# An antibody Fv against the exposed strands of 5-hydroxyisourate hydrolase

An exposed stretch of β-strand asks several things of a binder at once: its backbone offers hydrogen bonds, its nonpolar side chains need covering, and the charges around it need partners or water. This site on 5-hydroxyisourate hydrolase from Neoptera posed that problem to an antibody Fv. All structures were modelled, and every change in binding is a computed judgement of the predicted interface, not a measurement.

Target: MNDIDVVKFNNRLSVIENHLNASTQFRQNIPITMASAKPPITTHVLDTSRGTPVTGLQVSLYKLIDGRWTYINEGVTNSDGRFGNFLERSDFTPGRYKLHYDVDRFFEARKQDTLYPFIEIVFDCRAPNDHYHVPLLLSPFGYTTYRGT

Starting Fv: VH: DVQLQESGPSLVKPSQTLSLTCSVTGDSIIRGPWSWIRKFPGNRLEYMGYVKYNGSTNYNPSLKSRISITRDTSKNQYYLDLNSVTTEDTATYYCANLGLGYWGQGTLVTVSA VL: DIVLTQSPATLSVTPGNSVSLSCRASQSVDMQLHWYQQKSHESPRLLIKYASRRESGIPSRFSGSGSGTDFTLSINSVETEDFGMYFCQQSEKKPYTFGGGTKLEIK

Computed backbone of the complex, before any changes:
């Protein structure tokens, strides 16, 4: 994917991105699970129109570096609708990240219309030892995201 | 249009260091991971390692003590150094960005006395 | 390391006929399996990402299927331009690994 291949998605359907910024500001808590087990960034995609996990959906992770979205890694959601092998803990640093979901190809394979060519979720990671789980509740004409666990 | 081009010697003596350059045009090497891959005689492919978006590296453990991948963002180039080569390192070497689907043309390096 | 075993090693086919190429992983790679074509004197060309996602510009006669450990690349109505080497590659676990390849040749 080259510079700005990914059209910025200005849809503000989720309040959760704003809460992610606020919730990470003053970390004095010891997030035990972050230090020992979890990858720093994970996602989970559920098809709310069918009540099923979204399998085979391509998801890409980017970090904003010097004003540019820098590609980090990608994969596809598994049979449970999950993917989290974007970034190892040792490579994680605080900053602004973006997840890109290639929704159009997913619905095209099912021969379903959708409003979304893709969905992008931008969020801040402020705590270097924290875990950022970003679920996507997806239907053809709506989505919701929030910070999960 | 993104293009990758390998350059370097085609012949290296055993015990020396194999050094290759990948020159990238049409995109910045700051973006995303940049890899080295080699193809041995007999068509076996080996993923050697890459330099990450943050400048750090990940190497195939089989090469970890001998391999170094570095970059020069001002020249838009990244490099492979493989130390202490033997004839078993004879291969065609490719630079690549697998996430974006870009591959260089490949350069054959022969290791012989 | 995850070993990818491709079979058959060589597959002879008359143009117009259809073929299937197999890739088996030594442990699950879920859907993180990709297919490349490499013709003589050319660099590898990505055909299929994530088991079944055909890349832009790849003819519809190419298709991929499978998940977990067993994967198939299918070519319907092989054309003369399709002859060459085919490799699978996994990106589930580092180090990433390639299969040994299948040579597709004219019968």
């Amino acid at each position: 994917m080259n510079d700005i291949d990914v059209v910025k998605f200005n849809n503000r359907l989720s309040v959760i991105e704003n809460h992610l910024n606020a919730s990470t500001q003053f970390r004095q808590n010891i997030p035990i699970t972050m230090a020992s087990a979890k990858p720093p960034i994970t996602t989970h995609v559920l098809d709310t129109s069918r009540g099923t996990p979204v399998t085979g959906l391509q998801v890409s992770l980017y970090k904003l570096i010097d004003g540019r979205w820098t590609y980090i890694n990608e994969g596809v959601t598994n049979s449970d609708g999950r993917f989290g092998n974007f970034l190892e803990r040792s490579d994680f640093t605080p900053g602004r990240y973006k997840l890109h979901y290639d929704v159009d190809r997913f619905f095209e394979a099912r021969k379903q219309d959708t409003l979304y060519p893709f969905i992008e979720i931008v969020f801040d990671c402020r705590a270097p030892n924290d875990h950022y789980h970003v679920p996507l509740l997806l239907s053809p004409f709506g989505y919701t995201t929030y910070r999960g666990t | 249009d993104v293009q990758l081009q390998e350059s370097g010697p085609s012949l290296v003596k055993p015990s020396q260091t194999l050094s290759l350059t990948c020159s990238v045009t049409g995109d910045s090497i700051i973006r995303g991971p940049w890899s080295w891959i080699r193809k041995f005689p007999g068509n076996r492919l080996e993923y050697m390692g890459y330099v990450k978006y943050n400048g750090s590296t990940n190497y195939n453990p089989s090469l970890k003590s001998r391999i170094s991948i570095t970059r020069d963002t001002s020249k838009n180039q990244y490099y492979l150094d493989l130390n202490s080569v033997t004839t078993e390192d004879t291969a065609t070497y490719y630079c690549a960005n697998l996430g974006l689907g870009y591959w260089g043309q490949g350069t054959l390096v022969t290791v012989s006395a | 390391d995850i070993v990818l075993t491709q079979s058959p090693a060589t597959l002879s086919v008359t143009p117009g006929n259809s073929v299937s190429l197999s890739c088996r992983a030594s442990q699950s790679v879920d859907m993180q399996l990709h297919w490349y074509q490499q013709k003589s004197h050319e660099s590898p060309r990505l055909l299929i990402k994530y088991a079944s996602r055909r890349e832009s510009g790849i003819p519809s006669r190419f298709s991929g299927s499978g998940s977990g450990t067993d994967f198939t690349l299918s070519i319907n109505s092989v054309e003369t331009e399709d002859f060459g080497m085919y490799f699978c590659q996994q990106s589930e676990k580092k180090p990433y690994t390639f299969g040994g390849g299948t040579k597709l040749e004219i019968k």

Residues are numbered sequentially along each chain, not by an antibody convention. Each mutant was built on the running best and compared with it.

## The strand from Tyr71 to Glu74

Heavy-chain Pro33Gln, in CDR-H1, strengthened predicted binding and became the running best. The proline had rested against target Tyr71, whereas the glutamine only grazed Ile72 and Asn73 in a shifted pose. Such slight contacts do not explain the gain, though removing the proline ring may have let the loop settle differently.

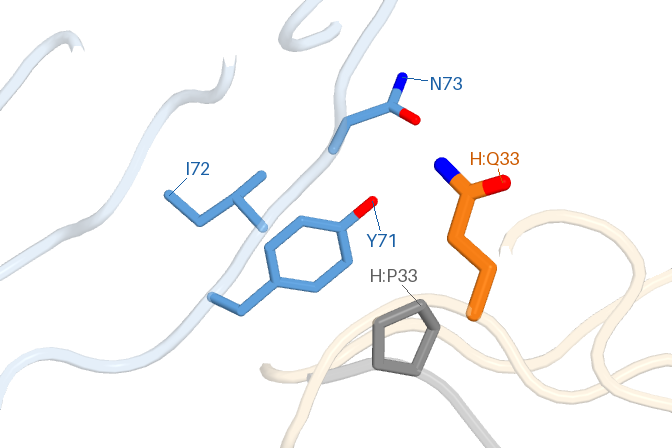
Heavy-chain Pro33Gln beside target Tyr71, Ile72 and Asn73, with the old side chain gray, the new one orange and target residues blue. Dashes in these pictures mark polar contacts in a single prediction; some don't hold up in repeat predictions, and the text doesn't count them.

Light-chain Lys49Arg, in the framework, weakened predicted binding and was dropped. Either residue formed a salt bridge with target Glu74, but with arginine the pose moved and light-chain Met31 came off target Gly56. The bulkier cation may have kept its partner at the expense of the fit elsewhere.

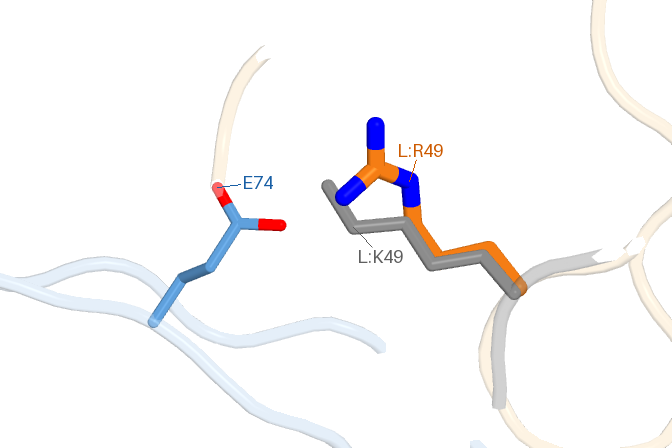
Light-chain Lys49Arg beside target Glu74.

## The heavy-chain loops

Heavy-chain Ile30Glu and Tyr53Arg together left predicted binding far weaker and were discarded. Ile30, in CDR-H1, had only brushed target Thr70, while Tyr53, in CDR-H2, had covered Ile65, Thr70, Ile72 and Leu87. The mutant had no reliable pose. A charge on that largely nonpolar patch is a plausible cause, but the mutations were not separated.

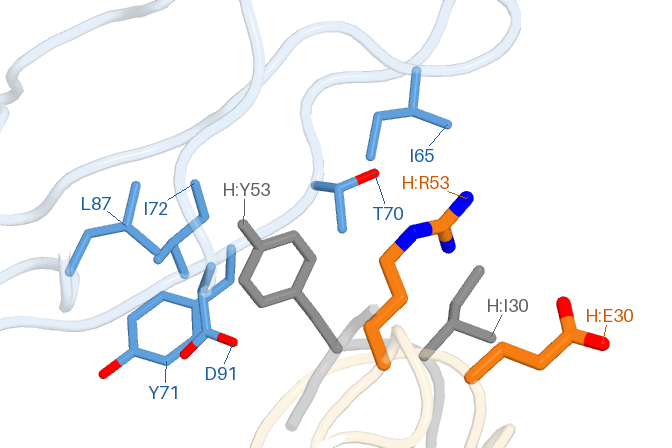
Heavy-chain Ile30Glu and Tyr53Arg near target Ile65, Thr70, Ile72 and Leu87.

With heavy-chain Gly99Asn, predicted binding was stronger, and the mutation was carried forward. This CDR-H3 glycine had made no lasting contact. As the pose adjusted, the asparagine hydrogen-bonded to target Tyr71 and Asn73 and lay against Glu74, apparently filling unused space.

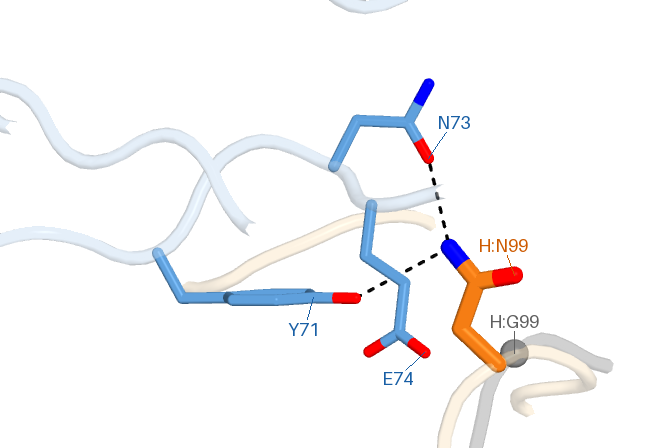
Heavy-chain Gly99Asn with target Tyr71, Asn73 and Glu74.

Heavy-chain Tyr53Asn made predicted binding much weaker and was rejected. No convincing pose remained. A small amide presumably could not replace the broad ring over target Ile65, Thr70, Ile72 and Leu87.

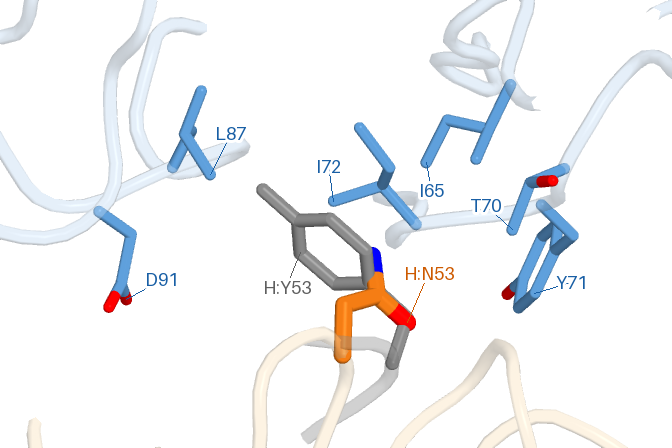
Heavy-chain Tyr53Asn, laid onto the earlier design's pose, near target Ile65, Thr70, Ile72 and Leu87.

Combining heavy-chain Tyr53Ser with Asn54Leu also weakened predicted binding greatly, and neither was kept. The pair removed the aromatic ring and the hydrogen bond from Asn54 to target Asp91, and the pose became uncertain. Losing the ring might have sufficed, so the leucine cannot be judged separately.

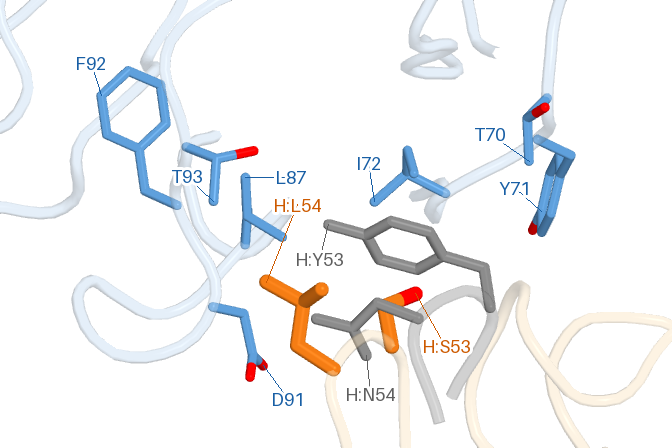
Heavy-chain Tyr53Ser and Asn54Leu near target Ile72, Leu87 and Asp91.

Predicted binding was far weaker with heavy-chain Gly32Leu, so the CDR-H1 glycine stayed. Its backbone had hydrogen-bonded to that of target Tyr71, and the leucine substituted side-chain packing. Heavy-chain Asn99 lost its hold on target Asn73 and Glu74, and heavy-chain Arg31 came close to the like charge of target Arg68. The added bulk probably blocked the close approach of the backbones.

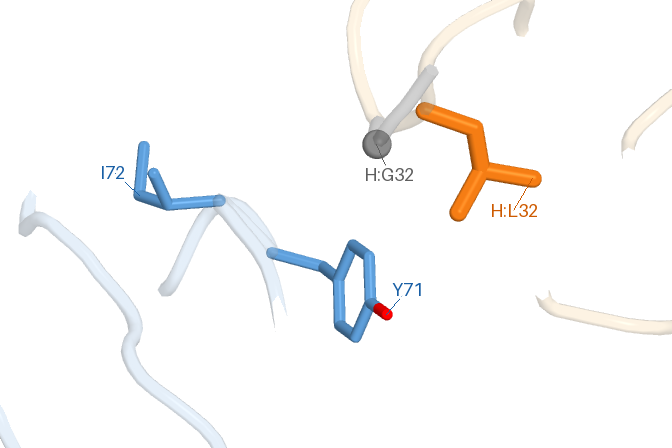
Heavy-chain Gly32Leu beside target Tyr71 and Ile72.

## The rim and the surface around Val76

Light-chain Arg54Lys left predicted binding essentially unchanged and was not adopted. Both side chains barely reached target Arg105 from CDR-L2, as suits a peripheral position.

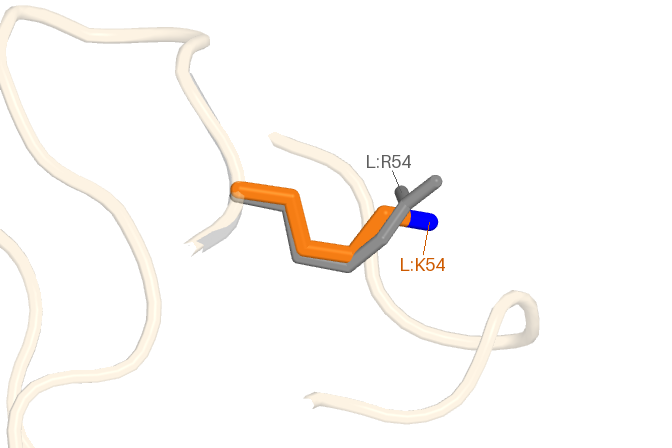
Light-chain Arg54Lys, with no target residue close enough to be drawn.

Light-chain Gln32Glu, in CDR-L1, gave much weaker predicted binding and was set aside. The glutamine had hydrogen-bonded to the backbone of target Val76, but the glutamate merely skimmed Gly75, Val76 and Phe83. Packing was also lost between heavy-chain Tyr53 and target Ile65, heavy-chain Asn99 and target Glu74, and light-chain Asp30 and target Asn78. A carboxylate was probably costly on this uncharged surface, just along the strand from acidic Glu74.

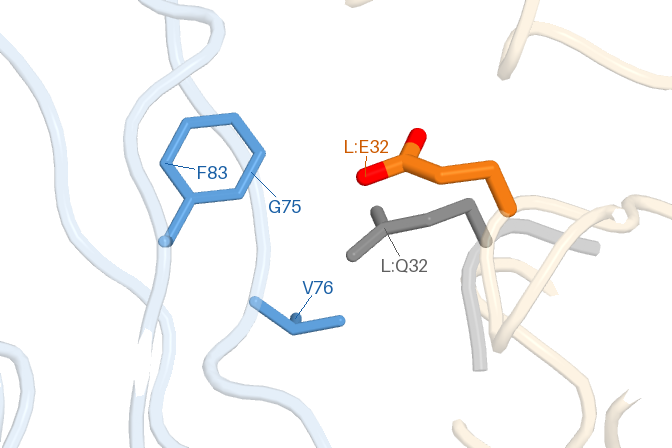
Light-chain Gln32Glu with target Gly75, Val76 and Phe83.

Heavy-chain Asn58Ser made no appreciable difference to predicted binding, and the running best stood. The CDR-H2 asparagine had hydrogen-bonded to target Glu88, while the serine made no steady contact. That bond evidently added little, perhaps because water could replace it.

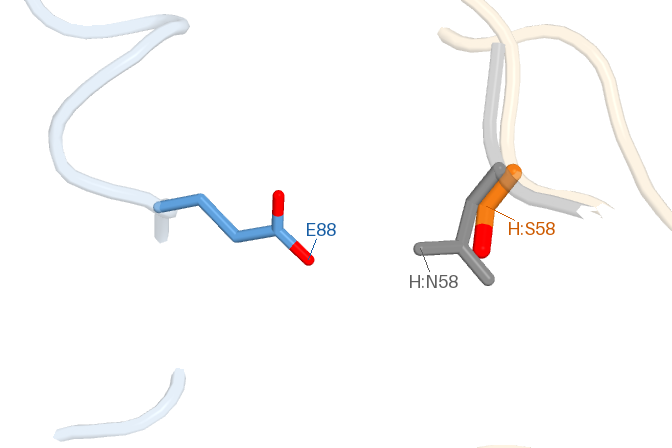
Heavy-chain Asn58Ser near target Glu88.

## The tyrosines of CDR-L2 and CDR-H2

Predicted binding was weaker after light-chain Tyr50Phe, which was not retained. The ring still lay across target Gln58, Gly75 and Val76, but the hydrogen bond to Glu74 went with the hydroxyl, and heavy-chain Asn99 no longer packed against that glutamate. The hydroxyl may have helped position Glu74 for its other partners.

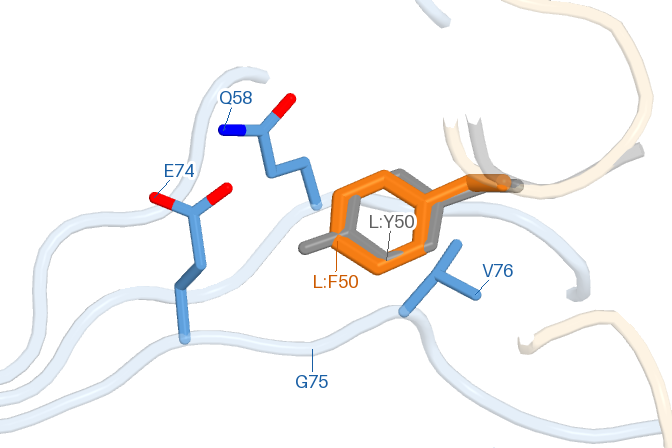
Light-chain Tyr50Phe over target Gln58, Glu74, Gly75 and Val76.

Heavy-chain Tyr53Val weakened predicted binding sharply and was discarded. Once more there was no dependable pose. Nonpolar character alone was apparently insufficient, since a short, branched side chain could hardly span target Ile65, Thr70, Ile72 and Leu87.

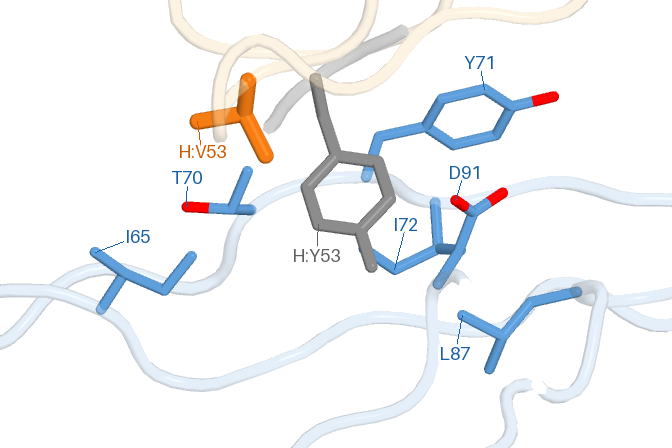
Heavy-chain Tyr53Val near target Ile65, Thr70, Ile72 and Leu87.

## Around Glu74

With heavy-chain Asn99Leu, predicted binding stayed about the same, and the asparagine was retained. The leucine still packed against target Glu74 but gave up the hydrogen bonds to Tyr71 and Asn73. Heavy-chain Gln33 now bonded to target Asn73, while heavy-chain Lys52 lost its packing on target Asp91. Occupying position 99 may therefore have mattered more than its polarity, with Gln33 partly compensating.

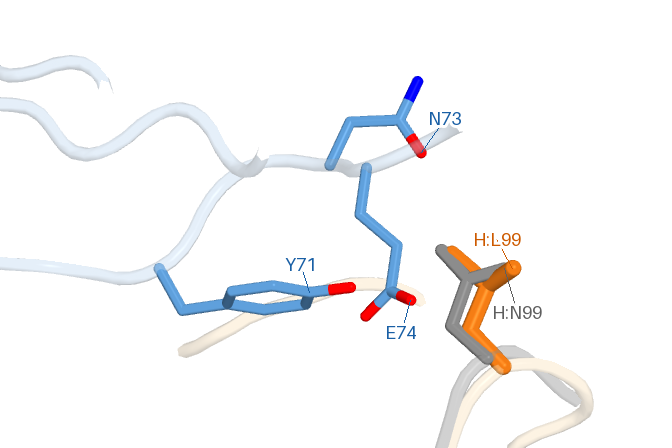
Heavy-chain Asn99Leu with target Tyr71, Asn73 and Glu74.

Heavy-chain Leu100Lys with light-chain Gln32Met produced stronger predicted binding and a new running best. The CDR-H3 leucine had made no stable contact, whereas the lysine lay along target Tyr71 and formed a salt bridge with Glu74. The methionine traded the hydrogen bond to the target Val76 backbone for packing on Gly75 and Phe83. Either mutation could account for the gain. The result also suggests that glutamate at light-chain 32 had suffered more from its charge than from the missing bond.

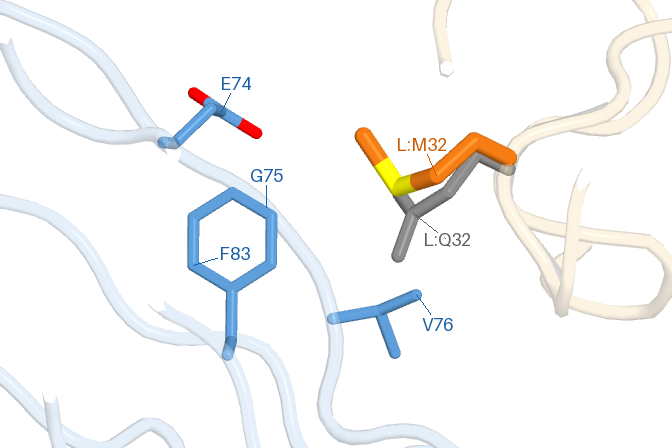
Light-chain Gln32Met with target Glu74, Gly75, Val76 and Phe83.

Light-chain Tyr50Arg left predicted binding far weaker and was rejected. The tyrosine had covered target Gln58, Glu74, Gly75 and Val76 and hydrogen-bonded to Glu74, and the mutant could not be placed with confidence. Arginine might seem suited to a glutamate, but this one already had lysine partners, and the flat ring was probably worth more.

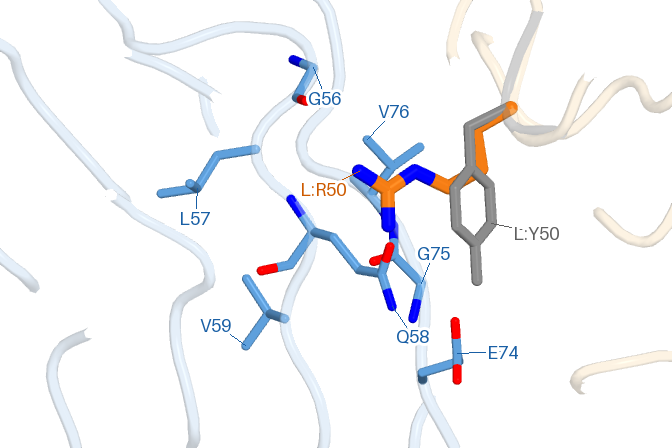
Light-chain Tyr50Arg, laid onto the earlier design's pose, near target Gln58, Glu74, Gly75 and Val76.

## The flanks at Asp91, Thr70 and Arg105

Predicted binding became much weaker with heavy-chain Asn54Gly and Ser56His, and both were dropped. Each original CDR-H2 residue had hydrogen-bonded to target Asp91, and the mutant had no trustworthy pose. Glycine offers no side-chain donor and histidine may have been too large, but their effects cannot be told apart.

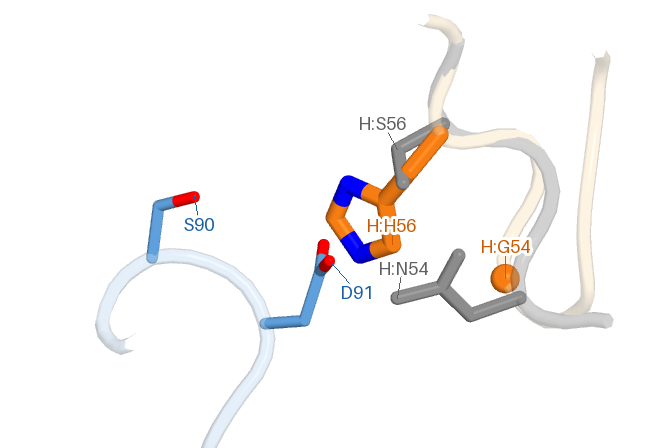
Heavy-chain Asn54Gly and Ser56His, laid onto the earlier design's pose, near target Ser90 and Asp91.

Heavy-chain Arg31Gln and light-chain Arg53Ile together strengthened predicted binding and were kept. In CDR-H1, Arg31 had scarcely touched target Thr70 and Tyr71, whereas the glutamine packed on both and hydrogen-bonded to the Tyr71 backbone. Neighbouring heavy-chain Gln33 gained a bond to the target Ile72 backbone.

In CDR-L2, Arg53 had hydrogen-bonded to target Gln58 and paired with Asp102, but it pressed against the like charge of Arg105. The isoleucine kept only the packing on Arg105. Light-chain Arg54 lost a backbone hydrogen bond to that residue, and light-chain Lys49 left target Glu74 and drew near Arg105. Better strand contacts, relief of the arginine pairing, or both may have outweighed these costs.

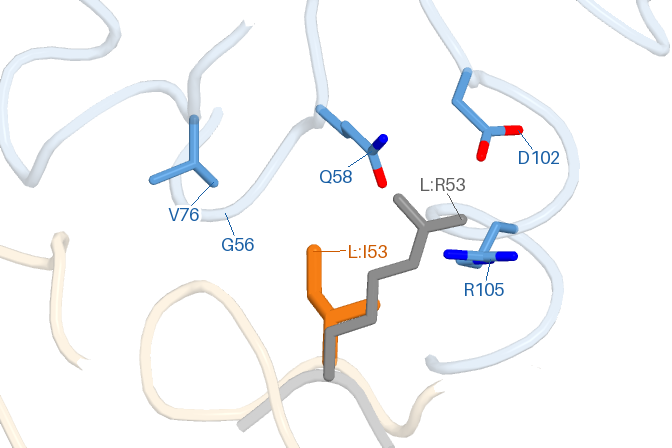
Light-chain Arg53Ile with target Gln58, Asp102 and Arg105.

## What the target asks of a binder

The best design overall carried heavy-chain Arg31Gln, Pro33Gln, Gly99Asn and Leu100Lys with light-chain Gln32Met and Arg53Ile. Its interface was modelled confidently, and its predicted binding was far stronger than at the start.

Final Fv: VH: DVQLQESGPSLVKPSQTLSLTCSVTGDSIIQGQWSWIRKFPGNRLEYMGYVKYNGSTNYNPSLKSRISITRDTSKNQYYLDLNSVTTEDTATYYCANLNKGYWGQGTLVTVSA VL: DIVLTQSPATLSVTPGNSVSLSCRASQSVDMMLHWYQQKSHESPRLLIKYASIRESGIPSRFSGSGSGTDFTLSINSVETEDFGMYFCQQSEKKPYTFGGGTKLEIK

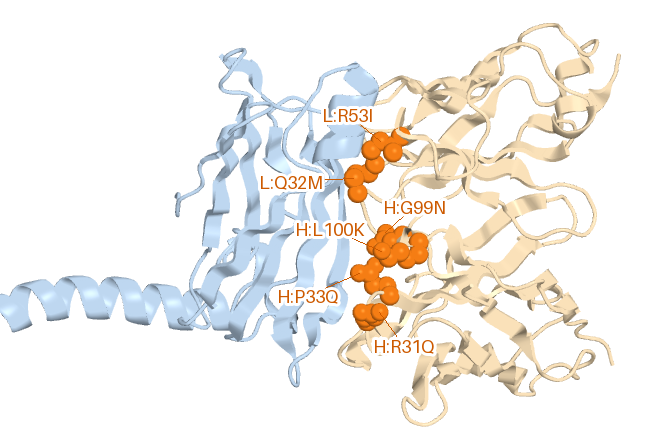
The final complex, with the target pale blue, the binder pale orange and side chains that differ from the start as orange spheres.

The predictions favored tyrosine at heavy-chain 53, over target Thr70, Ile72 and Leu87, and at light-chain 50, with its ring on target Gly75 and Val76 and its hydroxyl on Glu74. They favored glycine at heavy-chain 32, flanked by glutamines that bonded to the target's strand backbone, and a medium-sized side chain, polar or not, at heavy-chain 99.

Evidence from paired mutations supported lysine at heavy-chain 100 for target Glu74, methionine at light-chain 32 for target Phe83, an uncharged light-chain 53 beside target Arg105, and small donors at heavy-chain 54 and 56 for target Asp91. Heavy-chain 58 and light-chain 54 tolerated conservative changes. The predictions disfavored replacing either tyrosine, adding bulk at heavy-chain 32, putting an acid at light-chain 32 and exchanging light-chain Lys49 for arginine.